User: Which surface does this nanobody cover on its target, a GreA/GreB transcription elongation factor C-terminal domain-containing protein from Asticcacaulis?
Target: MTYLNTRPGRSAPLPHILIGWDDFETLNRLADAATGDLELAAQYLRRELDRAAVVATMKLNPAVVRLGSVVSYAAGTGAQRTVQLVLPGEADISAGRISILTPVGAALIGLRAGQTITFTTAQGRQQSLEVFGVDQAPPAKA
Starting nanobody: EVQLVESGGGVVQPGGSLRLSCVASRILSSIYFMAWYRQTPGNQRDWLATISRSGTASYADSVKGRFTVSRDNAKNTVYLQMNSLRPEDTALYYCRDTTGSYWGQGTLVTVSS

A model of the two together, with the target as the first chain:
Amino acid sequence: MTYLNTRPGRSAPLPHILIGWDDFETLNRLADAATGDLELAAQYLRRELDRAAVVATMKLNPAVVRLGSVVSYAAGTGAQRTVQLVLPGEADISAGRISILTPVGAALIGLRAGQTITFTTAQGRQQSLEVFGVDQAPPAKA
Amino acid sequence: EVQLVESGGGVVQPGGSLRLSCVASRILSSIYFMAWYRQTPGNQRDWLATISRSGTASYADSVKGRFTVSRDNAKNTVYLQMNSLRPEDTALYYCRDTTGSYWGQGTLVTVSS
Repeated sequence: MTYLNTRPGRSAPLPHILIGWDDFETLNRLADAATGDLELAAQYLRRELDRAAVVATMKLNPAVVRLGSVVSYAAGTGAQRTVQLVLPGEADISAGRISILTPVGAALIGLRAGQTITFTTAQGRQQSLEVFGVDQAPPAKA
Repeated sequence: EVQLVESGGGVVQPGGSLRLSCVASRILSSIYFMAWYRQTPGNQRDWLATISRSGTASYADSVKGRFTVSRDNAKNTVYLQMNSLRPEDTALYYCRDTTGSYWGQGTLVTVSS
């Protein structure tokens, strides 16, 4: 069982998130440049960046989700999934790479395994997201 | 589904150590994340540690520095080394493929003087 101390369907306190300086710089520029269909995800990403504790990239614990991380998570009532968090131009759902400029992608950045966050889906509903694992490099071969 | 069998539990005094094992029914190298949880009666299961296929480990704050997760793909086994055990570590311990919903029976750890 993957029960958390936070229940679905309630507004939970936002977890502390950690972001390395290089990602902080990159993600701020990305959010500022986003337009059109990406604006809602960019606004959410900006709010996460504004509240993040920013640390030197070399000091960021390898178990924290960053750009390029492979993450095991579940959102709402959905199945657990394993994805890689990437920039929009690198996204490919069939290859398991999700864009940081999506509701799930923006919600994942800076979390650790065991943390939960509420986020707003593309349909405007709030859901919870739980992180179960983080890895900073894809395994060589399956 | 992956079938998982936990073992290595027992009775130990405070400050003692135990190593738990989790043997997977399928090739472990095909499973990206493996995790350990524990449960006390009447409570939900608590996440403790996760290890990736590449060996990256994550820990709950309550066990960081005392517990170490590892995996041996050749033996299809994940381990949890538990040191400096405390009475509050008394629980039923489970391993899990984080992509699945299957739980085994677990292995009981009792820490008492």

Model: It covers a patch of strands around the target's Val70, Ser72, Thr82 and Phe132 through Asp135, using CDR1 and CDR2. Numbering runs sequentially along each chain, with no antibody scheme. All structures and binding changes here are computed, not measured in the lab.

User: Evaluate the effect of Phe33→Leu, in CDR1, on the binder's affinity.

Model: Predicted affinity drops sharply. Phe33 lies across the target's Val70, Ser72, Thr82 and Gly133 through Asp135, and the mutant has no reliable placement. Leucine probably cannot cover the strands as a broad, flat ring does.

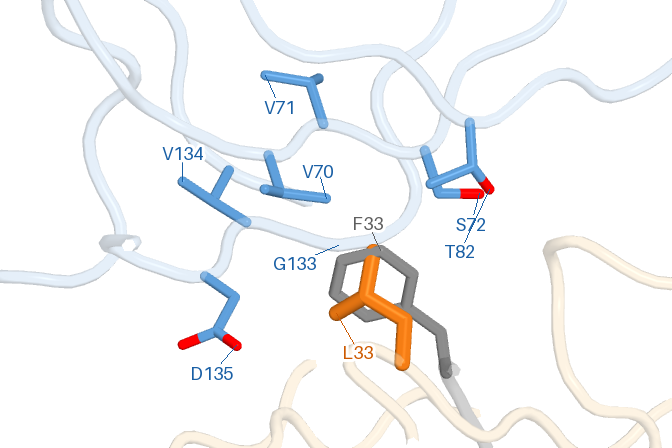
Phe33→Leu near the target's Val70, Ser72 and Gly133 through Asp135, with the old side chain gray, the new one orange and target residues blue. In every panel, a dashed line is a polar contact in that particular model; some don't hold up in repeat predictions, and the text doesn't count them.

User: Would Ser52→Arg, in CDR2, likely compromise the binder's hold?

Model: Yes, severely, by prediction. Ser52 sits against the target's Asp135 and hydrogen-bonds to it. Arginine could in principle pair with that acid, but the mutant's position is uncertain, suggesting too little room for a long side chain.

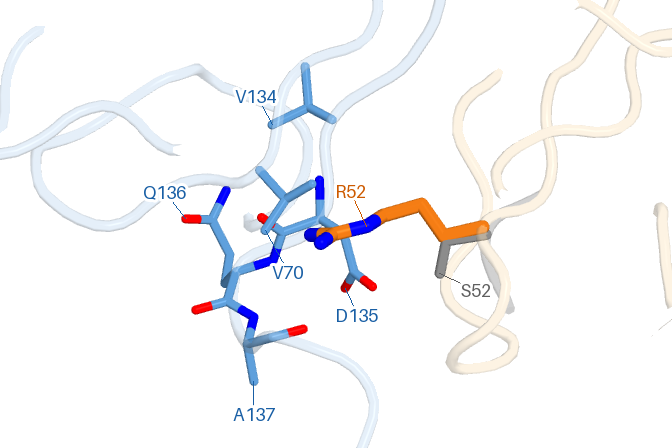
Ser52→Arg, overlaid on the earlier design's pose, near the target's Val134 and Asp135.

User: What does Tyr32→Asp, in CDR1, do to the strength of the complex?

Model: It greatly strengthens the modelled complex. Tyr32 rests against the target's Val70 and Asp135, whereas aspartate meets Val70, Thr82 and Ala140 and hydrogen-bonds to the Ala140 backbone. The binder's Arg53 also gains hydrogen bonds to Asp135 and the Pro138 backbone, plus contact with Ala140. Together they appear to secure the target's C-terminal tail. This mutant becomes the running best.

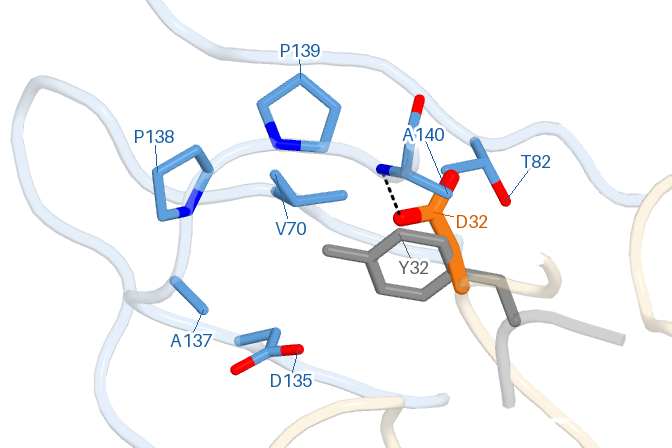
Tyr32→Asp with the target's Val70, Thr82, Asp135 and Ala137 through Ala140.

User: Evaluate the effect of Ser54→Asn, in CDR2, on affinity.

Model: Computed affinity falls far below the running best. Ser54 hydrogen-bonds to the target's Asp135 through both backbone and side chain. The mutant cannot be placed with confidence, perhaps because the larger amide fits this close approach poorly.

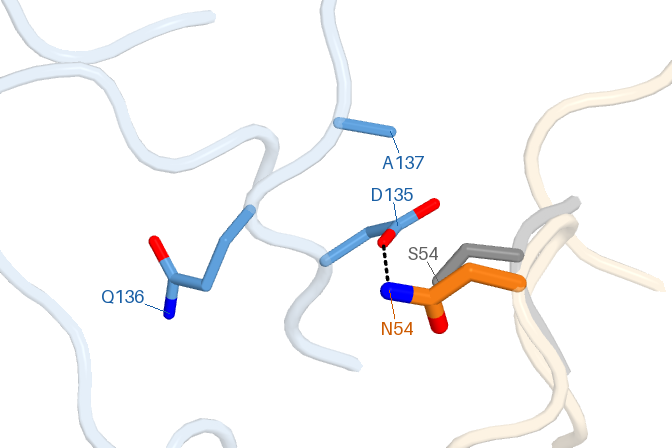
Ser54→Asn beside the target's Asp135, Gln136 and Ala137.

User: Would Thr98→Val, in CDR3, likely compromise the hold?

Model: Yes, a large loss is expected. Thr98 only grazes the target's Ser72, Gln80 and Thr82. Valine settles against Gln80, but the binder's Asp32 loses Val70 and Thr82, and its Thr99 also loses Thr82. Replacing the hydroxyl with a methyl may shift the neighbouring loops.

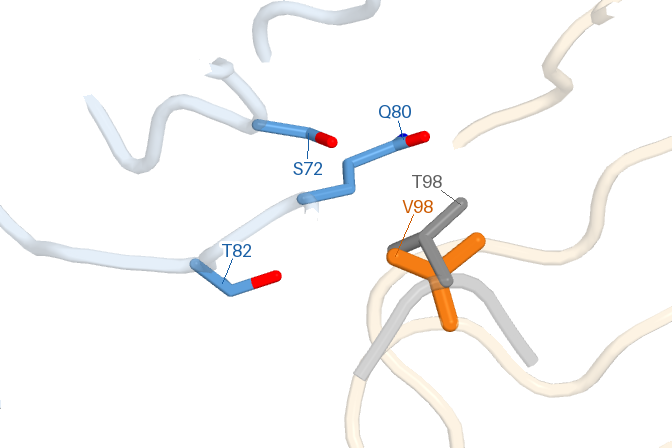
Thr98→Val near the target's Ser72, Gln80 and Thr82.

User: What does Ser52→Val do to the complex?

Model: It is predicted to weaken it greatly. Valine cannot make serine's hydrogen bond to the target's Asp135, and no dependable binding arrangement emerges. Taken with arginine, this suggests the position needs to be both small and polar.

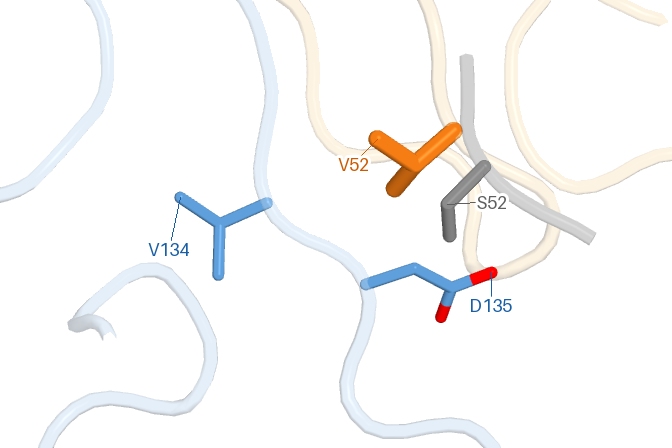
Ser52→Val beside the target's Val134 and Asp135.

User: Evaluate the effect of Thr56→Ile, in CDR2, on affinity.

Model: Predicted affinity increases. Threonine touches the target's Ala63, while isoleucine reaches Pro62 as well. Covering more of this nonpolar loop plausibly outweighs the contacts lost between the binder's Asp32 and the target's Val70, and the binder's Thr99 and the target's Thr82. Ile56 joins Asp32 in the running best.

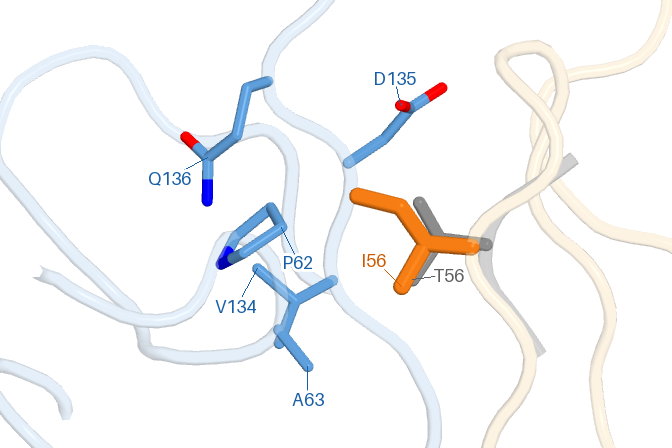
Thr56→Ile with the target's Pro62, Ala63 and Val134 through Gln136.

User: Would the reversal Asp32→Tyr now compromise the hold?

Model: Yes, the modelled hold loosens greatly. Aspartate's contacts with the target's Thr82 and Ala140 disappear. Tyrosine instead touches Val70, Asp135 and Pro139 and hydrogen-bonds to the backbones of Ala137 and Pro138, while the binder's Ile56 gains Asp135. These additions apparently cannot replace the bond to Ala140.

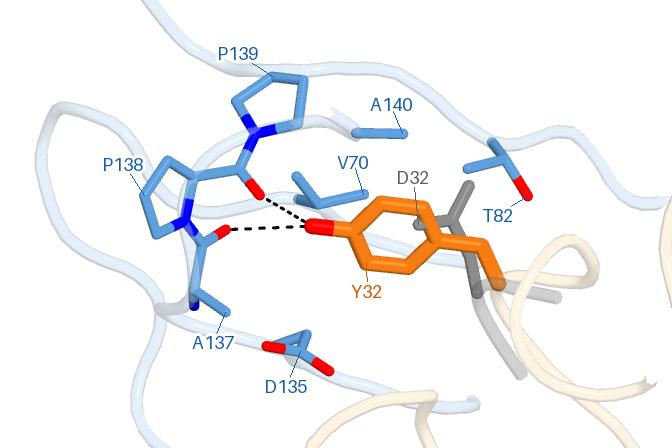
Asp32→Tyr with the target's Val70, Thr82, Asp135 and Ala137 through Ala140.

User: What does Phe33→Tyr do to the complex?

Model: It weakens the predicted complex drastically. Phe33 is closely surrounded by the target's strands, now including Val71, and the mutant finds no convincing fit. The added hydroxyl may lack either room or a hydrogen-bonding partner.

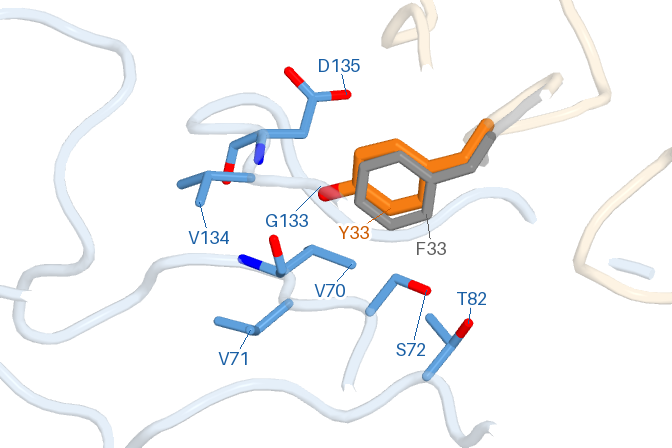
Phe33→Tyr, overlaid on the earlier design's pose, near the target's Val70 through Ser72, Thr82 and Gly133 through Asp135.

User: Evaluate the effect of Asp32→Trp on affinity.

Model: Computed affinity decreases. Tryptophan trades the target's Thr82 and Ala140 for Val70, Asp135 and Ala137, and the binder's Arg53 lets go of Pro138 and Ala140. As with tyrosine, a large ring seems a poor exchange for aspartate's grip on the tail.

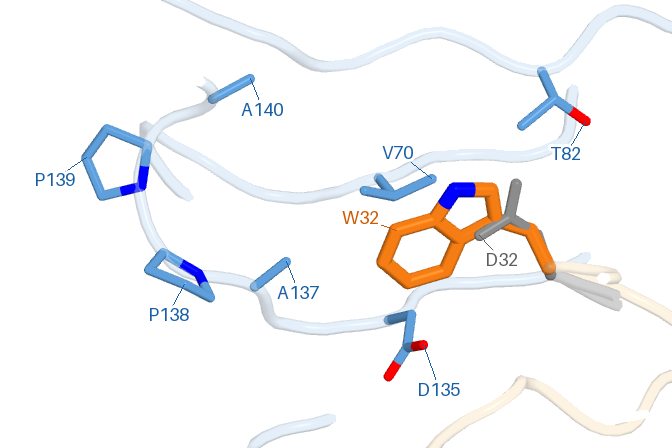
Asp32→Trp with the target's Val70, Thr82, Asp135 and Ala137 through Ala140.

User: Would Arg53→Tyr, in CDR2, likely compromise the hold?

Model: Yes, and by a wide predicted margin. Position 53 keeps its backbone hydrogen bond to the target's Asp135 but loses the bond to Pro138 and the contact with Ala140. The binder's Asp32 loses Ala140 too, suggesting that the long, flexible arginine holds the tail where aspartate can reach it.

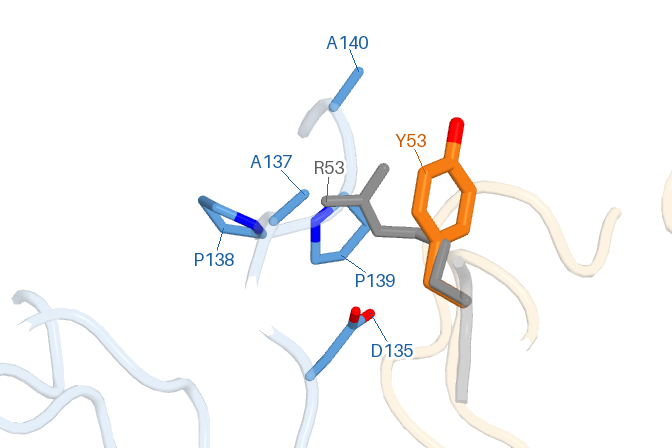
Arg53→Tyr beside the target's Asp135 and Ala137 through Ala140.

User: What does Asp32→Ser do to the complex?

Model: It weakens the modelled complex greatly. Serine merely brushes the target's Asp135 and Ala140, giving up the Thr82 contact and the hydrogen bond to Ala140. Being small and polar seems insufficient, so aspartate's reach or charge probably matters.

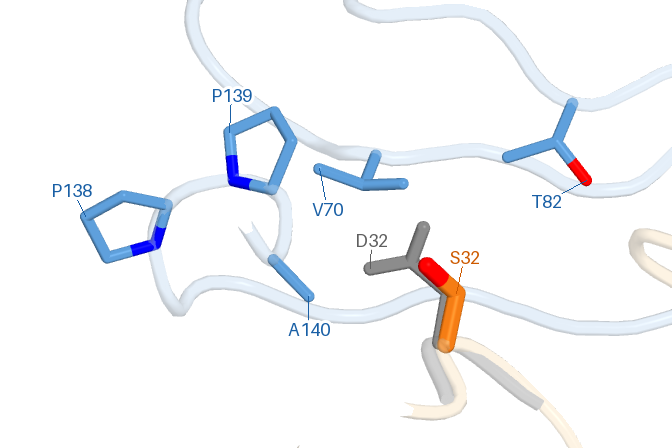
Asp32→Ser near the target's Val70, Thr82 and Pro138 through Ala140.

User: Evaluate the effect of Ser54→Gly on affinity.

Model: No discernible effect is predicted, and the running best keeps serine. Glycine loses the side-chain hydrogen bond to the target's Asp135 but retains the backbone one, and the binder's Ile56 gains contact with Asp135. The hydroxyl appears dispensable, so asparagine's problem is more likely its bulk.

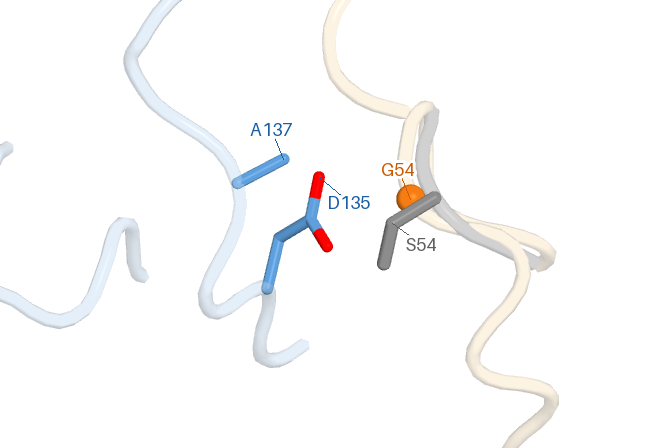
Ser54→Gly beside the target's Asp135 and Ala137.

User: Would Thr98→Leu likely compromise the hold?

Model: Unlikely; the hold is expected to tighten, and Leu98 enters the running best. Both threonine and leucine rest against the target's Gln80 here. The binder's Thr50 gains contact with the target's Phe132, while its Asp32 loses Thr82 and its Tyr37 loses a hydrogen bond to Gln80. These contacts do not clearly explain the gain. Given valine's result, shape may matter more than nonpolar character alone.

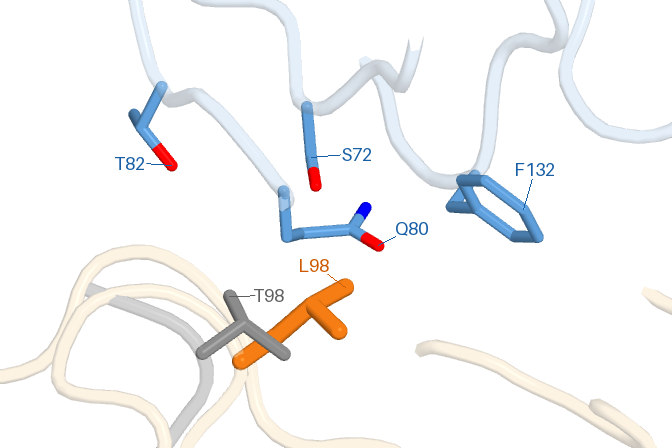
Thr98→Leu with the target's Ser72, Gln80, Thr82 and Phe132.

User: What does Thr50→Ser, in CDR2, do to the complex?

Model: It is predicted to weaken it severely. Thr50 touches the target's Phe132 and hydrogen-bonds to its backbone. Serine retains a hydroxyl, yet the mutant has no trustworthy placement. Threonine's methyl may both fill space and orient the hydrogen bond.

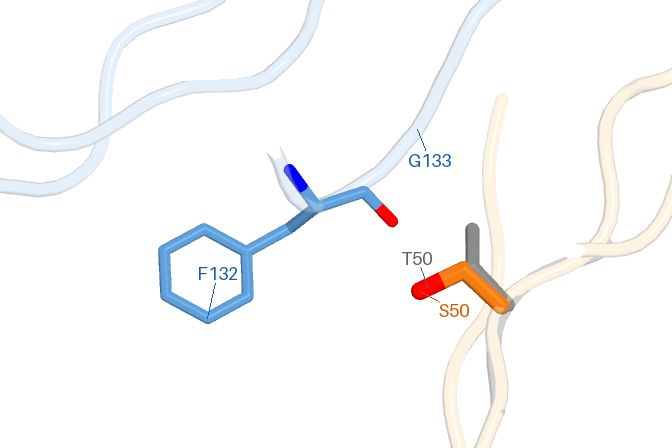
Thr50→Ser, overlaid on the earlier design's pose, beside the target's Phe132 and Gly133.

User: Evaluate the effect of Ser54→Asn with Ile56 and Leu98 in place.

Model: Predicted affinity again falls steeply. Asparagine keeps the backbone hydrogen bond to the target's Asp135, loses the side-chain one and touches Ala137, while the binder's Asp32 gains Pro139. Since glycine loses the same bond harmlessly, crowding is the likelier cause.

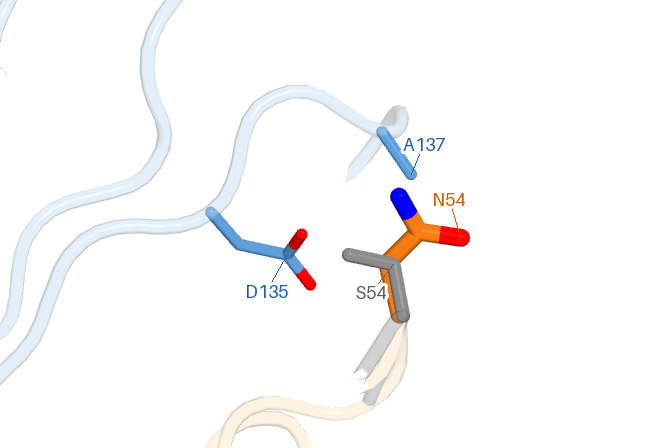
Ser54→Asn beside the target's Asp135 and Ala137.

User: Would Phe33→Leu compromise the hold in this background?

Model: Yes, the computed hold weakens greatly. Leucine keeps the target's Ser72, Gly133 and Val134 but loses Val70, Val71, Thr82 and Asp135, and the binder's Thr50 no longer nestles against Phe132. The binder's Asp32 gains Pro139 and its Leu98 backbone hydrogen-bonds to Thr82, but these apparently cannot make up for the ring's coverage.

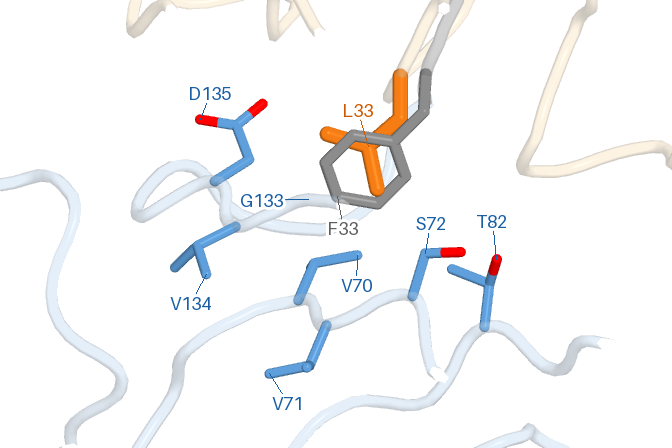
Phe33→Leu with the target's Val70 through Ser72, Thr82 and Gly133 through Asp135.

User: Which design is best overall, and what does this target want from a binder?

Model: The best carries Tyr32→Asp, Thr56→Ile and Thr98→Leu. It is predicted to bind far better than the start, with a confidently modelled interface.
Final nanobody: EVQLVESGGGVVQPGGSLRLSCVASRILSSIDFMAWYRQTPGNQRDWLATISRSGIASYADSVKGRFTVSRDNAKNTVYLQMNSLRPEDTALYYCRDLTGSYWGQGTLVTVSS

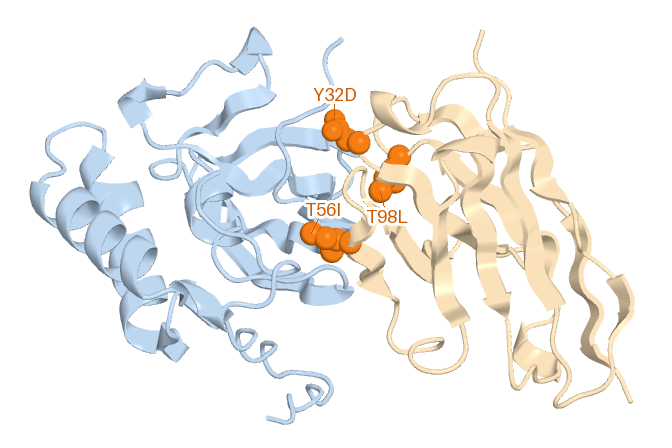
The whole final complex, with the target pale blue, the binder pale orange and side chains that differ from the start as orange spheres.

At the centre, the predictions favor phenylalanine at binder position 33, spread across the target's strands, and threonine at 50 against Phe132. Around the target's Asp135 they favor serine at 52, a backbone hydrogen bond from 53, and serine or glycine at 54. For the tail, they favor Asp32 and Arg53 together, bonding to the backbones of the target's Ala140 and Pro138.

At the edges, they favor isoleucine at 56 over the target's Pro62 and Ala63, and leucine at 98 beside Gln80. The binder's framework Trp47 also lies against the target's Ala113, Gly114 and Phe132, though no substitution tests it.

The predictions argue against bulkier side chains at 52 and 54, aromatic rings or serine at 32, tyrosine at 53 and valine at 98. Even conservative substitutions, such as leucine or tyrosine at 33 and serine at 50, are expected to cost heavily.